Scientist: The target is a transthyretin/hydroxyisourate hydrolase domain-containing protein from Pseudomonadota: MKSISSHVLDGVRGSDAIGLRVSAYRLAATGEKSKIVEVQTDRSGRLTIEVDPCDDDSETRYEFVFHSREYFAEHALDGLKSPIHETVIRLDLSEVETCCHVPIIMSPHTYSTWWSSSDR

The starting nanobody, numbered sequentially along its chain, is: EVQLQASGGGLVQPGGSLRLSCAASGITVSSYKMSWYRQAPGKQREVVATISRDGLPLYQDSVEGRFTISRDMAKNTVYLQMNSLKPEDTAVYFCNALRYEGSDPDYWGQGTQVTVSS

Predicted complex (target, then binder):
Amino acid sequence: MKSISSHVLDGVRGSDAIGLRVSAYRLAATGEKSKIVEVQTDRSGRLTIEVDPCDDDSETRYEFVFHSREYFAEHALDGLKSPIHETVIRLDLSEVETCCHVPIIMSPHTYSTWWSSSDR
Amino acid sequence: EVQLQASGGGLVQPGGSLRLSCAASGITVSSYKMSWYRQAPGKQREVVATISRDGLPLYQDSVEGRFTISRDMAKNTVYLQMNSLKPEDTAVYFCNALRYEGSDPDYWGQGTQVTVSS
């Protein structure tokens, strides 16, 4: 098992992004996309998703969909019109031994993400 | 003390229906984002349906069109109506309350088992 964690920050309000829906998918080399799980960020803006790499090959990728527009609509920030509907992060986990932390700070108009091998 | 009491699970045939209830005390359901989660054996707990403070429902793709989340303000209760049940819906179902502001923790109910088998 490999653990993918995130800490999502609301760049408009300067707070943790609480209750943000995130969908996780495995992308096979064939182009087949299969859903792993769907979660929400907790009261600290955090989530953890476990993935099973047992059938992975060198072409396997993982895709994490952060449903940012629906988050801003739920928080009464939908007056900020933006073509950014959702943020998608596609990862190659082949060199990740146990964990990958992928924080994100987001607003309707921009986002920033990065990674580390430890949870922050 | 805050309590979320989930009930209404059971054994049902494929294609059947169940209605889950989450009775809340110590909080008002309209002040929270209320959610139903489920956890199948050996699987990670996943969000199935949510209802926002303003009453907007959202569903996981695998249940959309089959499940309906709702709430009854007079009874301070959240429901999950589950129709056209499939074996893959077999899981323990949990209700959850999440508040965006303040220092309130996440609140979780005890689970109720739903089993769909022929």

All structures and binding effects here are computed, not measured.

Does Tyr59→Gln in CDR2 give stronger predicted binding than the starting baseline?

Colleague: No, predicted binding weakens sharply. Tyr59 only grazes the target's Arg21, yet with glutamine no reliable pose emerges. So faint a contact doesn't explain the loss.

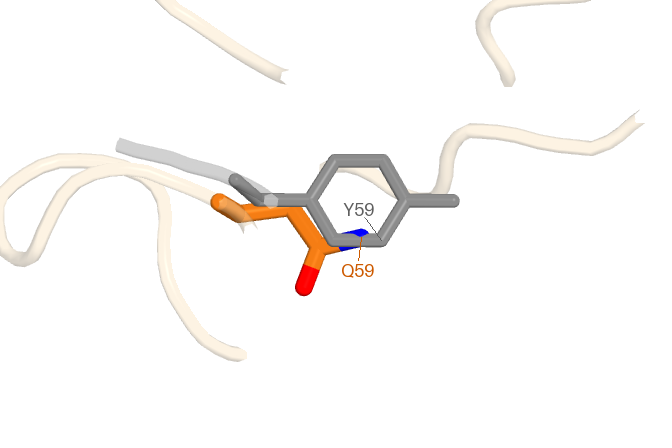
Tyr59→Gln, with the old side chain gray and the new one orange; target residues, blue in these close-ups, are too distant to appear. Dashes in these pictures mark polar contacts in a single prediction; some don't hold up in repeat predictions, and the text doesn't count them.

Scientist: True or false: Tyr100→Ala in CDR3 strengthens predicted binding.

Colleague: False; it is essentially unchanged. Tyrosine rests against the target's His75, while alanine merely brushes His75 and Ile18. New contacts elsewhere, from binder Gln60 to target Lys35 and binder Asp104 to target Arg43, may compensate.

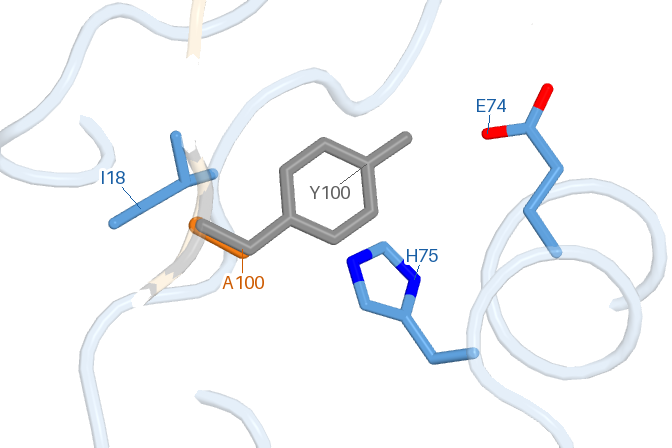
Tyr100→Ala beside target Ile18, Glu74 and His75.

Scientist: Tell me whether Arg99→Gly in CDR3 improves predicted affinity.

Colleague: No, predicted affinity is steady. Either residue only skims the target's Ile18, so the long side chain seems dispensable. A new backbone hydrogen bond from binder Gly102 to target Arg43 brings no net gain.

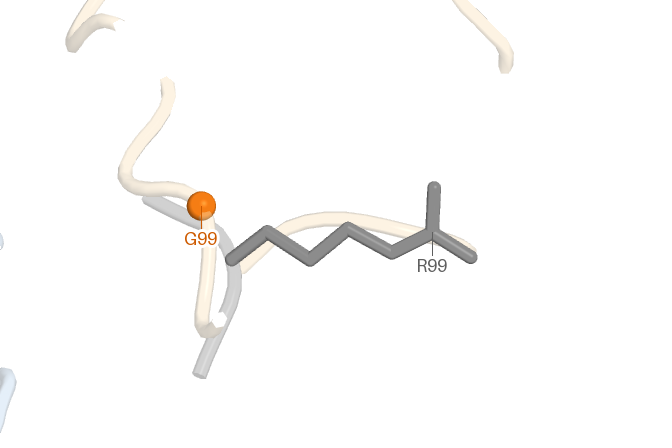
Arg99→Gly, with no target residue near enough to draw.

Scientist: Does Pro105→Leu in CDR3 bring stronger modelled binding?

Colleague: No, modelled binding weakens. Leucine packs against the target's Arg43, which proline hardly reaches. Proline's restraint on the loop backbone may be worth more than that added contact.

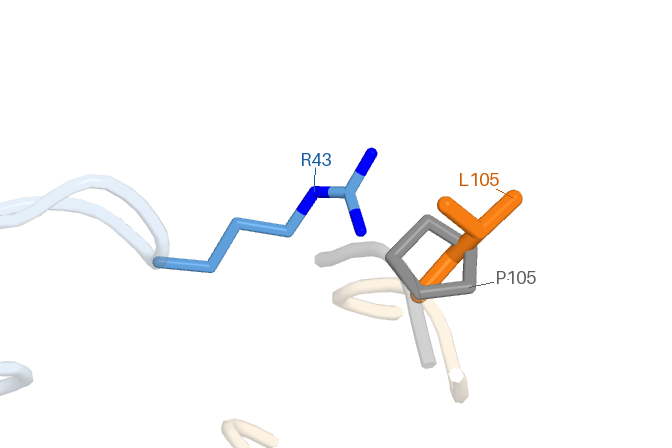
Pro105→Leu beside target Arg43.

Scientist: True or false: Asp106→Gly in CDR3 should strengthen binding.

Colleague: False; predicted binding gets much weaker. Aspartate lightly touches the target's Asp42 and Arg43, and glycine leaves the pose uncertain. The negative charge may complement Arg43, or the side chain may steady the loop.

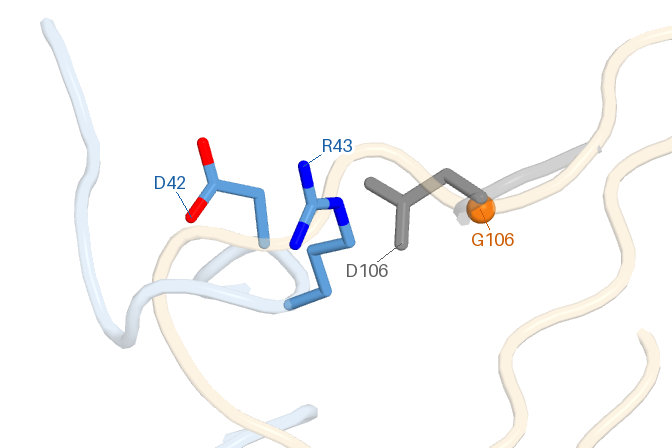
Asp106→Gly laid onto the baseline pose, beside target Asp42 and Arg43.

Scientist: Is Leu58→Ala in CDR2 expected to improve affinity?

Colleague: Yes, predicted affinity improves, and this becomes the baseline. Leucine lies against the target's Glu70; alanine meets both Glu70 and Arg21. Binder Ser52 now packs against target Glu74, the backbone of binder Tyr59 hydrogen-bonds to target Arg21, and binder Asp61 bonds to target Tyr25. The smaller side chain probably lets this region settle closer.

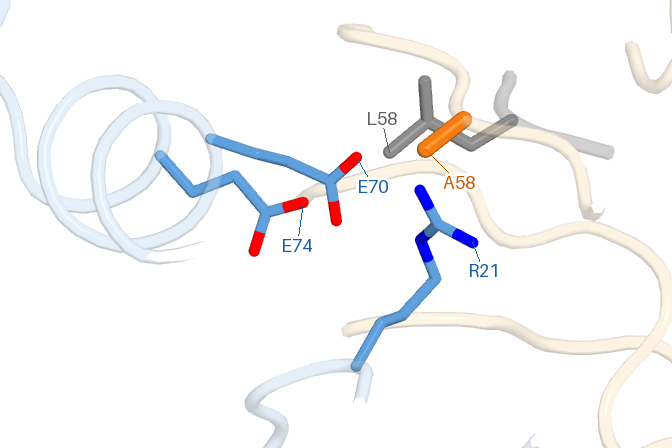
Leu58→Ala among target Arg21, Glu70 and Glu74.

Scientist: Does Tyr100→Leu give stronger predicted binding than that baseline?

Colleague: Yes, stronger binding is predicted, so we keep it too. Both residues sit against the target's Ile18 and His75, but leucine may fit better, offering nonpolar surface that alanine lacks without tyrosine's bulk. Binder Arg53 also gains a hydrogen bond to the backbone of target Glu74, and binder Gln60 meets target Lys35.

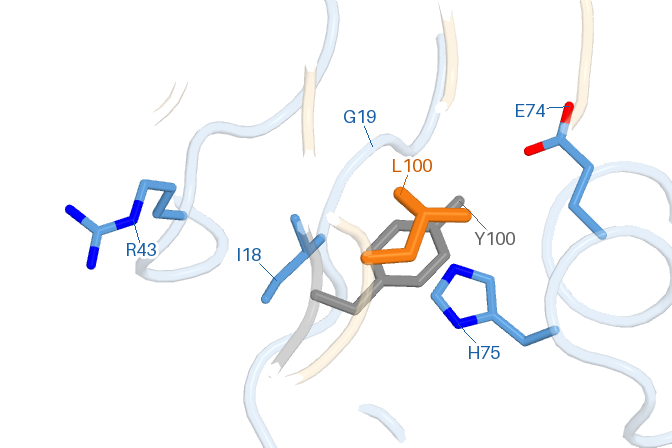
Tyr100→Leu near target Ile18, Glu74 and His75.

Scientist: True or false: Leu100→His strengthens modelled binding.

Colleague: False; it gets weaker, so leucine stays. Histidine keeps the packing and adds a hydrogen bond to the target's His75. However, binder Lys33 loses its packing against target Glu74, and binder Glu46 loses its salt bridge to target Lys35. A polar ring may suit the greasy Ile18 less well.

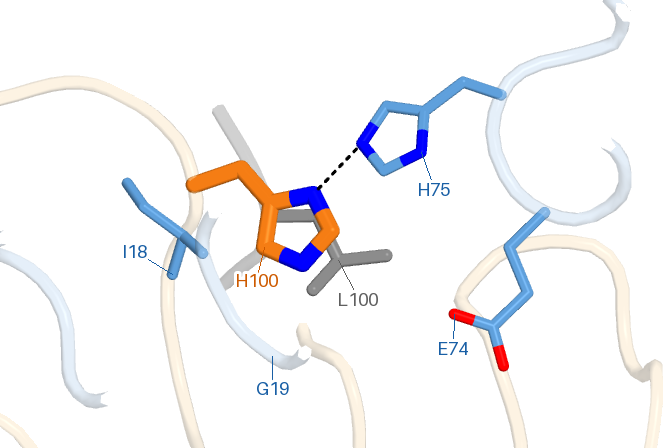
Leu100→His near target Ile18, Glu74 and His75.

Scientist: Tell me whether Lys33→Arg + Arg53→Leu, in CDR1 and CDR2, improves predicted affinity.

Colleague: No, predicted affinity drops. Arginine at 33 preserves lysine's hydrogen bonds to the target's Gln40 and Gly19 backbone, and its salt bridge to Glu74, but loses the packing against Glu74. Leucine at 53 gives up the bond to that residue's backbone. Either replacement could be responsible.

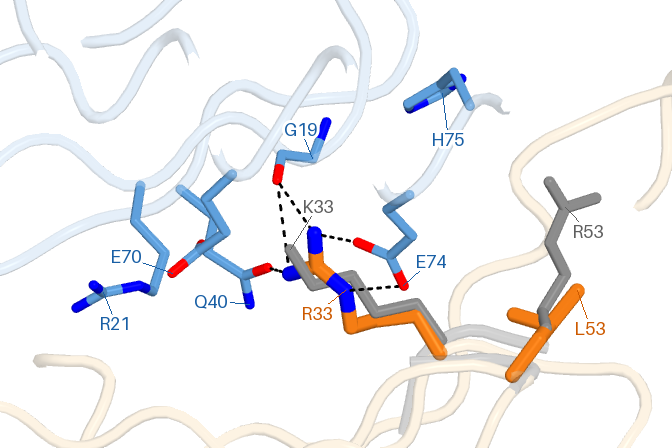
Lys33→Arg + Arg53→Leu near target Gly19, Gln40 and Glu74.

Scientist: Does Ser52→Asp in CDR2 bring stronger computed binding?

Colleague: No; computed binding matches the baseline. Aspartate packs against the target's Glu74 as serine does, while putting like charges together. The nearby positive charge of binder Lys33 might soften the repulsion.

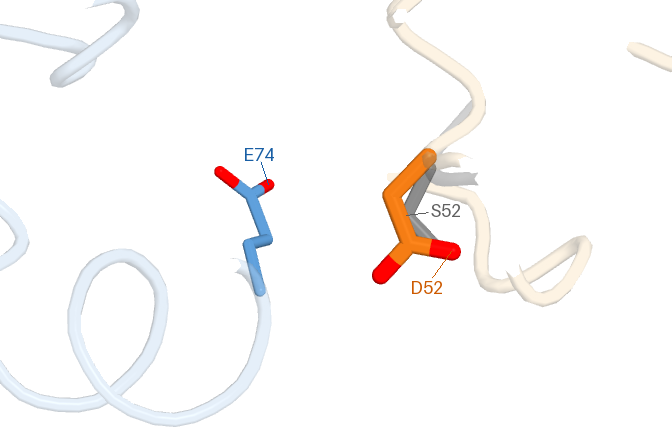
Ser52→Asp beside target Glu74.

Scientist: True or false: Lys33→His + Leu100→Asn should strengthen binding.

Colleague: False; predicted binding gets far weaker, with no dependable pose. Histidine is shorter than lysine and mostly uncharged, a poor partner for the target's Glu74. Asparagine removes nonpolar surface facing target Ile18 and His75. Both are plausible causes, and this candidate cannot separate them.

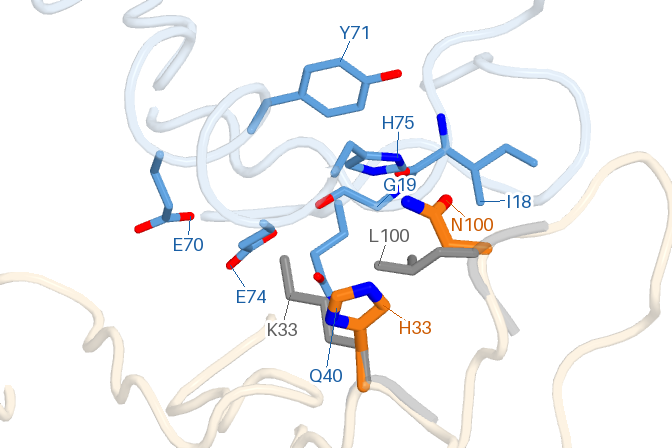
Lys33→His + Leu100→Asn laid onto the baseline pose, near target Ile18, Gln40, Glu74 and His75.

Scientist: Is Ala58→Asp expected to improve affinity?

Colleague: No, predicted affinity drops steeply. Alanine nestles against the target's Arg21, whereas aspartate presses against the negative Glu70, and binder Gln60 loses its packing with target Glu38. Charge repulsion in a snug spot is the likely cause.

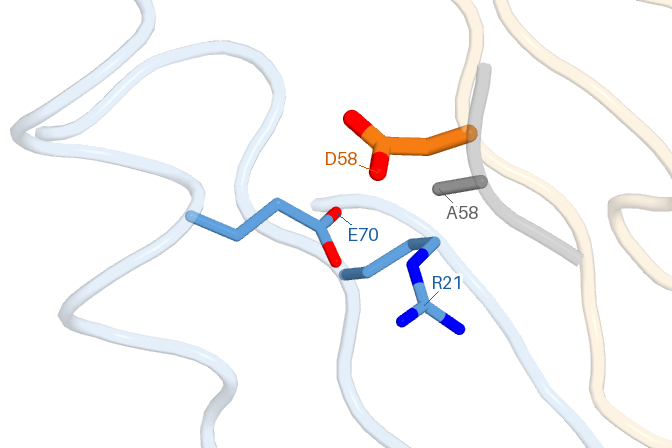
Ala58→Asp beside target Arg21 and Glu70.

Scientist: Does Arg53→Tyr give stronger predicted binding?

Colleague: No; it stays level with the baseline. Arginine's hydrogen bond to the backbone of target Glu74 disappears, and tyrosine finds no lasting partner. That bond apparently contributes little.

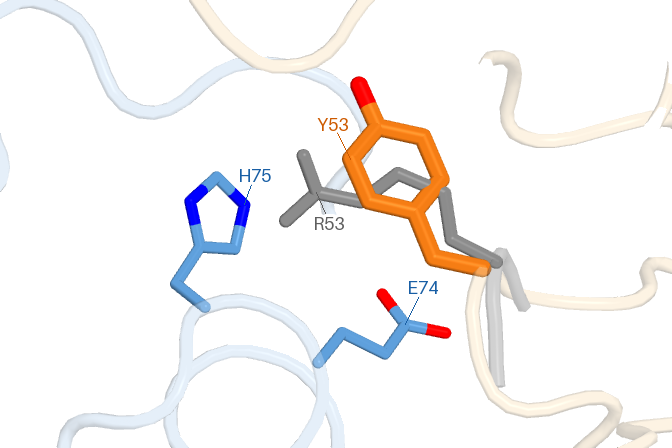
Arg53→Tyr near target Glu74 and His75.

Scientist: True or false: Leu98→Gln in CDR3 strengthens modelled binding.

Colleague: False; it gets much weaker, and the binder no longer docks convincingly. Leucine packs against the target's Ile18, a hydrophobic pairing that a polar amide probably cannot replace.

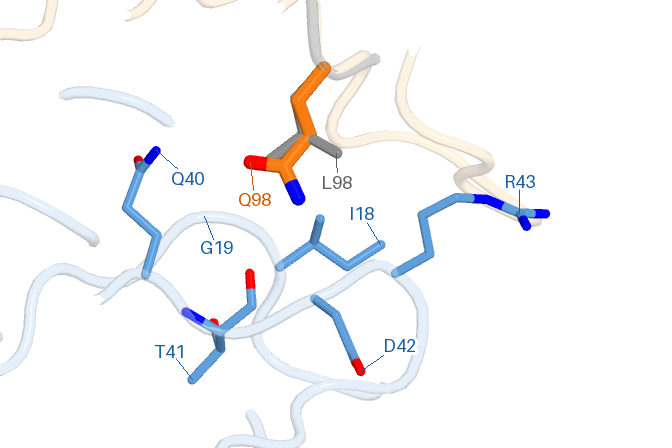
Leu98→Gln laid onto the baseline pose, near target Ile18, Gln40 and Arg43.

Scientist: Tell me whether Tyr59→Leu improves predicted affinity.

Colleague: No, predicted affinity is steady. Tyrosine grazes the target's Arg21 and Glu38, leucine only Arg21. Binder Glu46 loses its salt bridge to target Lys35, but binder Arg38 also moves off that like charge. Given the glutamine result, albeit on an earlier baseline, position 59 may need a hydrophobic side chain to support the binder's own structure.

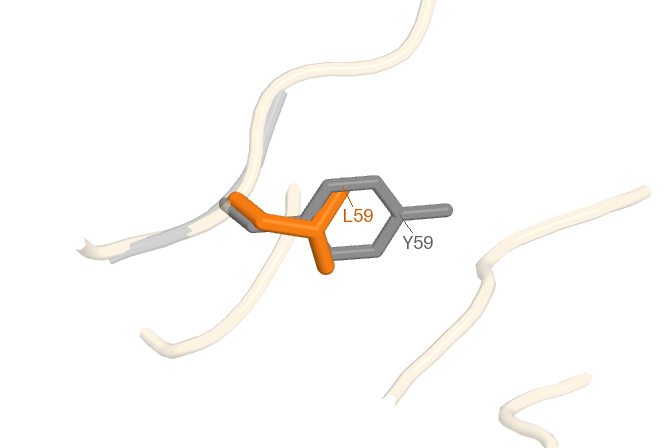
Tyr59→Leu, with no target residue close enough to show.

Scientist: Does Asp106→Arg bring stronger computed binding?

Colleague: No, computed binding weakens greatly, and no trustworthy pose remains. In this baseline aspartate lies against the target's Arg43, where another arginine would be expected to repel. Since glycine also fares badly, losing the aspartate itself probably matters.

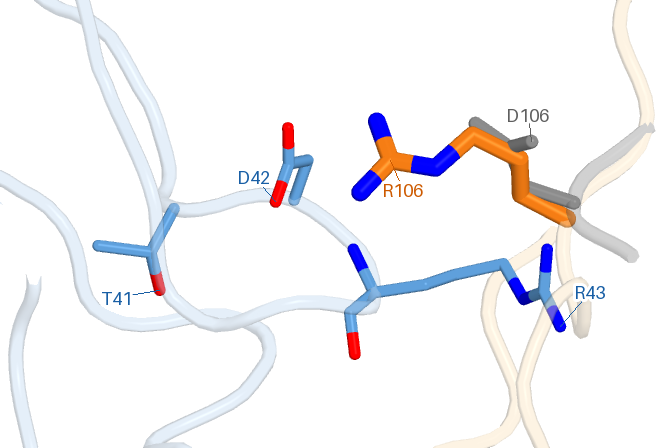
Asp106→Arg laid onto the baseline pose, near target Thr41, Asp42 and Arg43.

Scientist: True or false: Leu56→Val in CDR2 should strengthen binding.

Colleague: False; predicted binding is essentially unchanged. Neither side chain stays in contact with the target, so trimming it has little to affect.

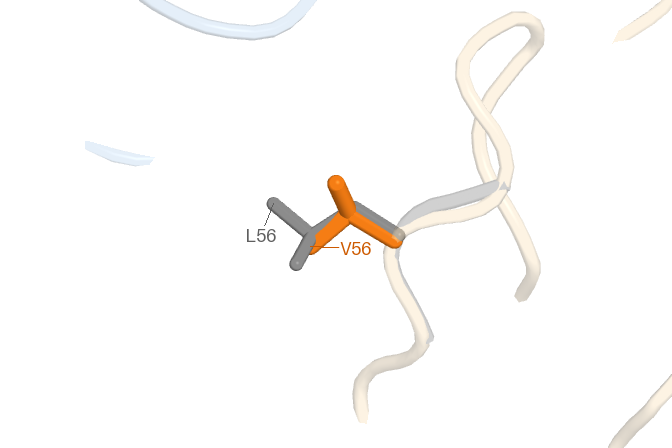
Leu56→Val, with no target residue in range.

Scientist: Is Arg53→Asn + Glu101→Gln, in CDR2 and CDR3, expected to improve affinity?

Colleague: Yes, predicted affinity improves, and both enter the baseline. Asparagine gives up the hydrogen bond to the backbone of target Glu74, and glutamine reduces a salt bridge with target Arg13 to a glancing touch. Those losses don't explain the gain, and neither replacement can be credited alone.

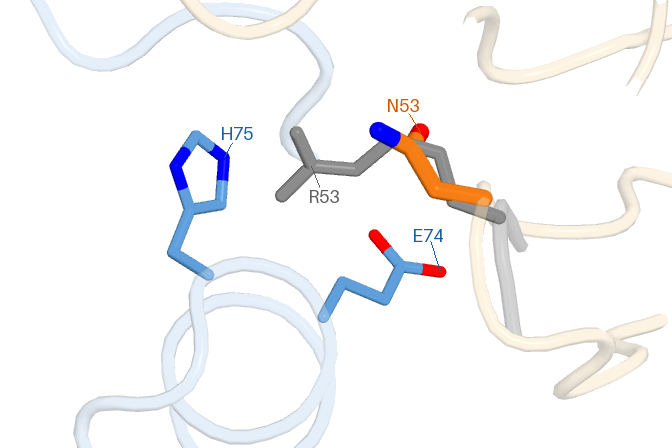
The Arg53→Asn replacement near target Glu74 and His75.

Scientist: Does Ser103→Arg + Pro105→Ile, both in CDR3, give stronger predicted binding?

Colleague: No, predicted binding weakens. Position 103 only brushes the target's Arg43 either way, while isoleucine packs against it more than proline does. This echoes Pro105→Leu, although the added positive charge near Arg43 could also contribute.

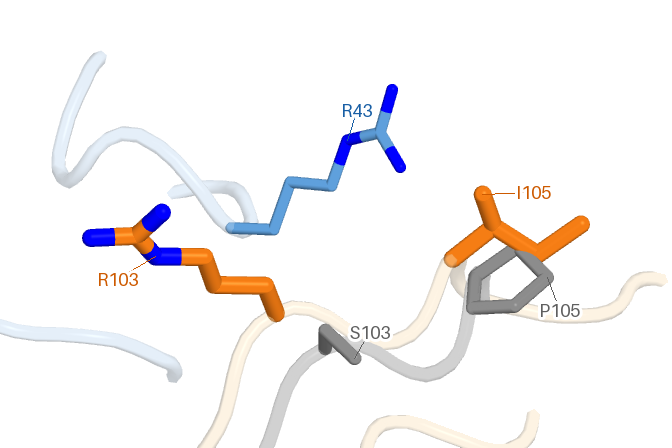
Ser103→Arg + Pro105→Ile beside target Arg43.

Scientist: Which design comes out best overall?

Colleague: The one carrying Arg53→Asn + Leu58→Ala + Tyr100→Leu + Glu101→Gln. It is predicted to bind far better than the start, with a confidently modelled interface: EVQLQASGGGLVQPGGSLRLSCAASGITVSSYKMSWYRQAPGKQREVVATISNDGLPAYQDSVEGRFTISRDMAKNTVYLQMNSLKPEDTAVYFCNALRLQGSDPDYWGQGTQVTVSS

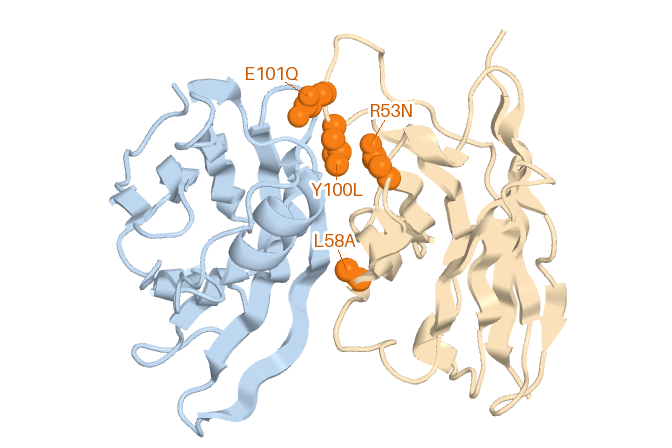
The final complex, with the target pale blue, the binder pale orange and the changed side chains as orange spheres.

Scientist: What does this target want from a binder?

Colleague: The predictions favor a polar core in which binder Lys33 pairs with target Glu74 and the Gly19 backbone, and joins binder Ser35 and Tyr37 in hydrogen-bonding to target Gln40. The framework contributes too: binder Val47 pairs backbones with target Glu38, and binder Gln44 bonds to the backbone of target Thr48 and Glu50. Of these positions only 33 is varied, and never alone.

On the binder, they also favor leucines at 98 and 100 against the target's Ile18 and His75 patch, a small uncharged residue at 58 facing target Arg21, and a hydrophobic one at 59. Near target Arg43, they favor keeping Pro105 and Asp106. Binder positions 52, 53, 56 and 99 look more forgiving.

They argue against negative charge at 58, polar replacements at 59, 98 or 100, and glycine or arginine at 106. An extra hydrogen bond or packing contact does not by itself ensure better predicted binding.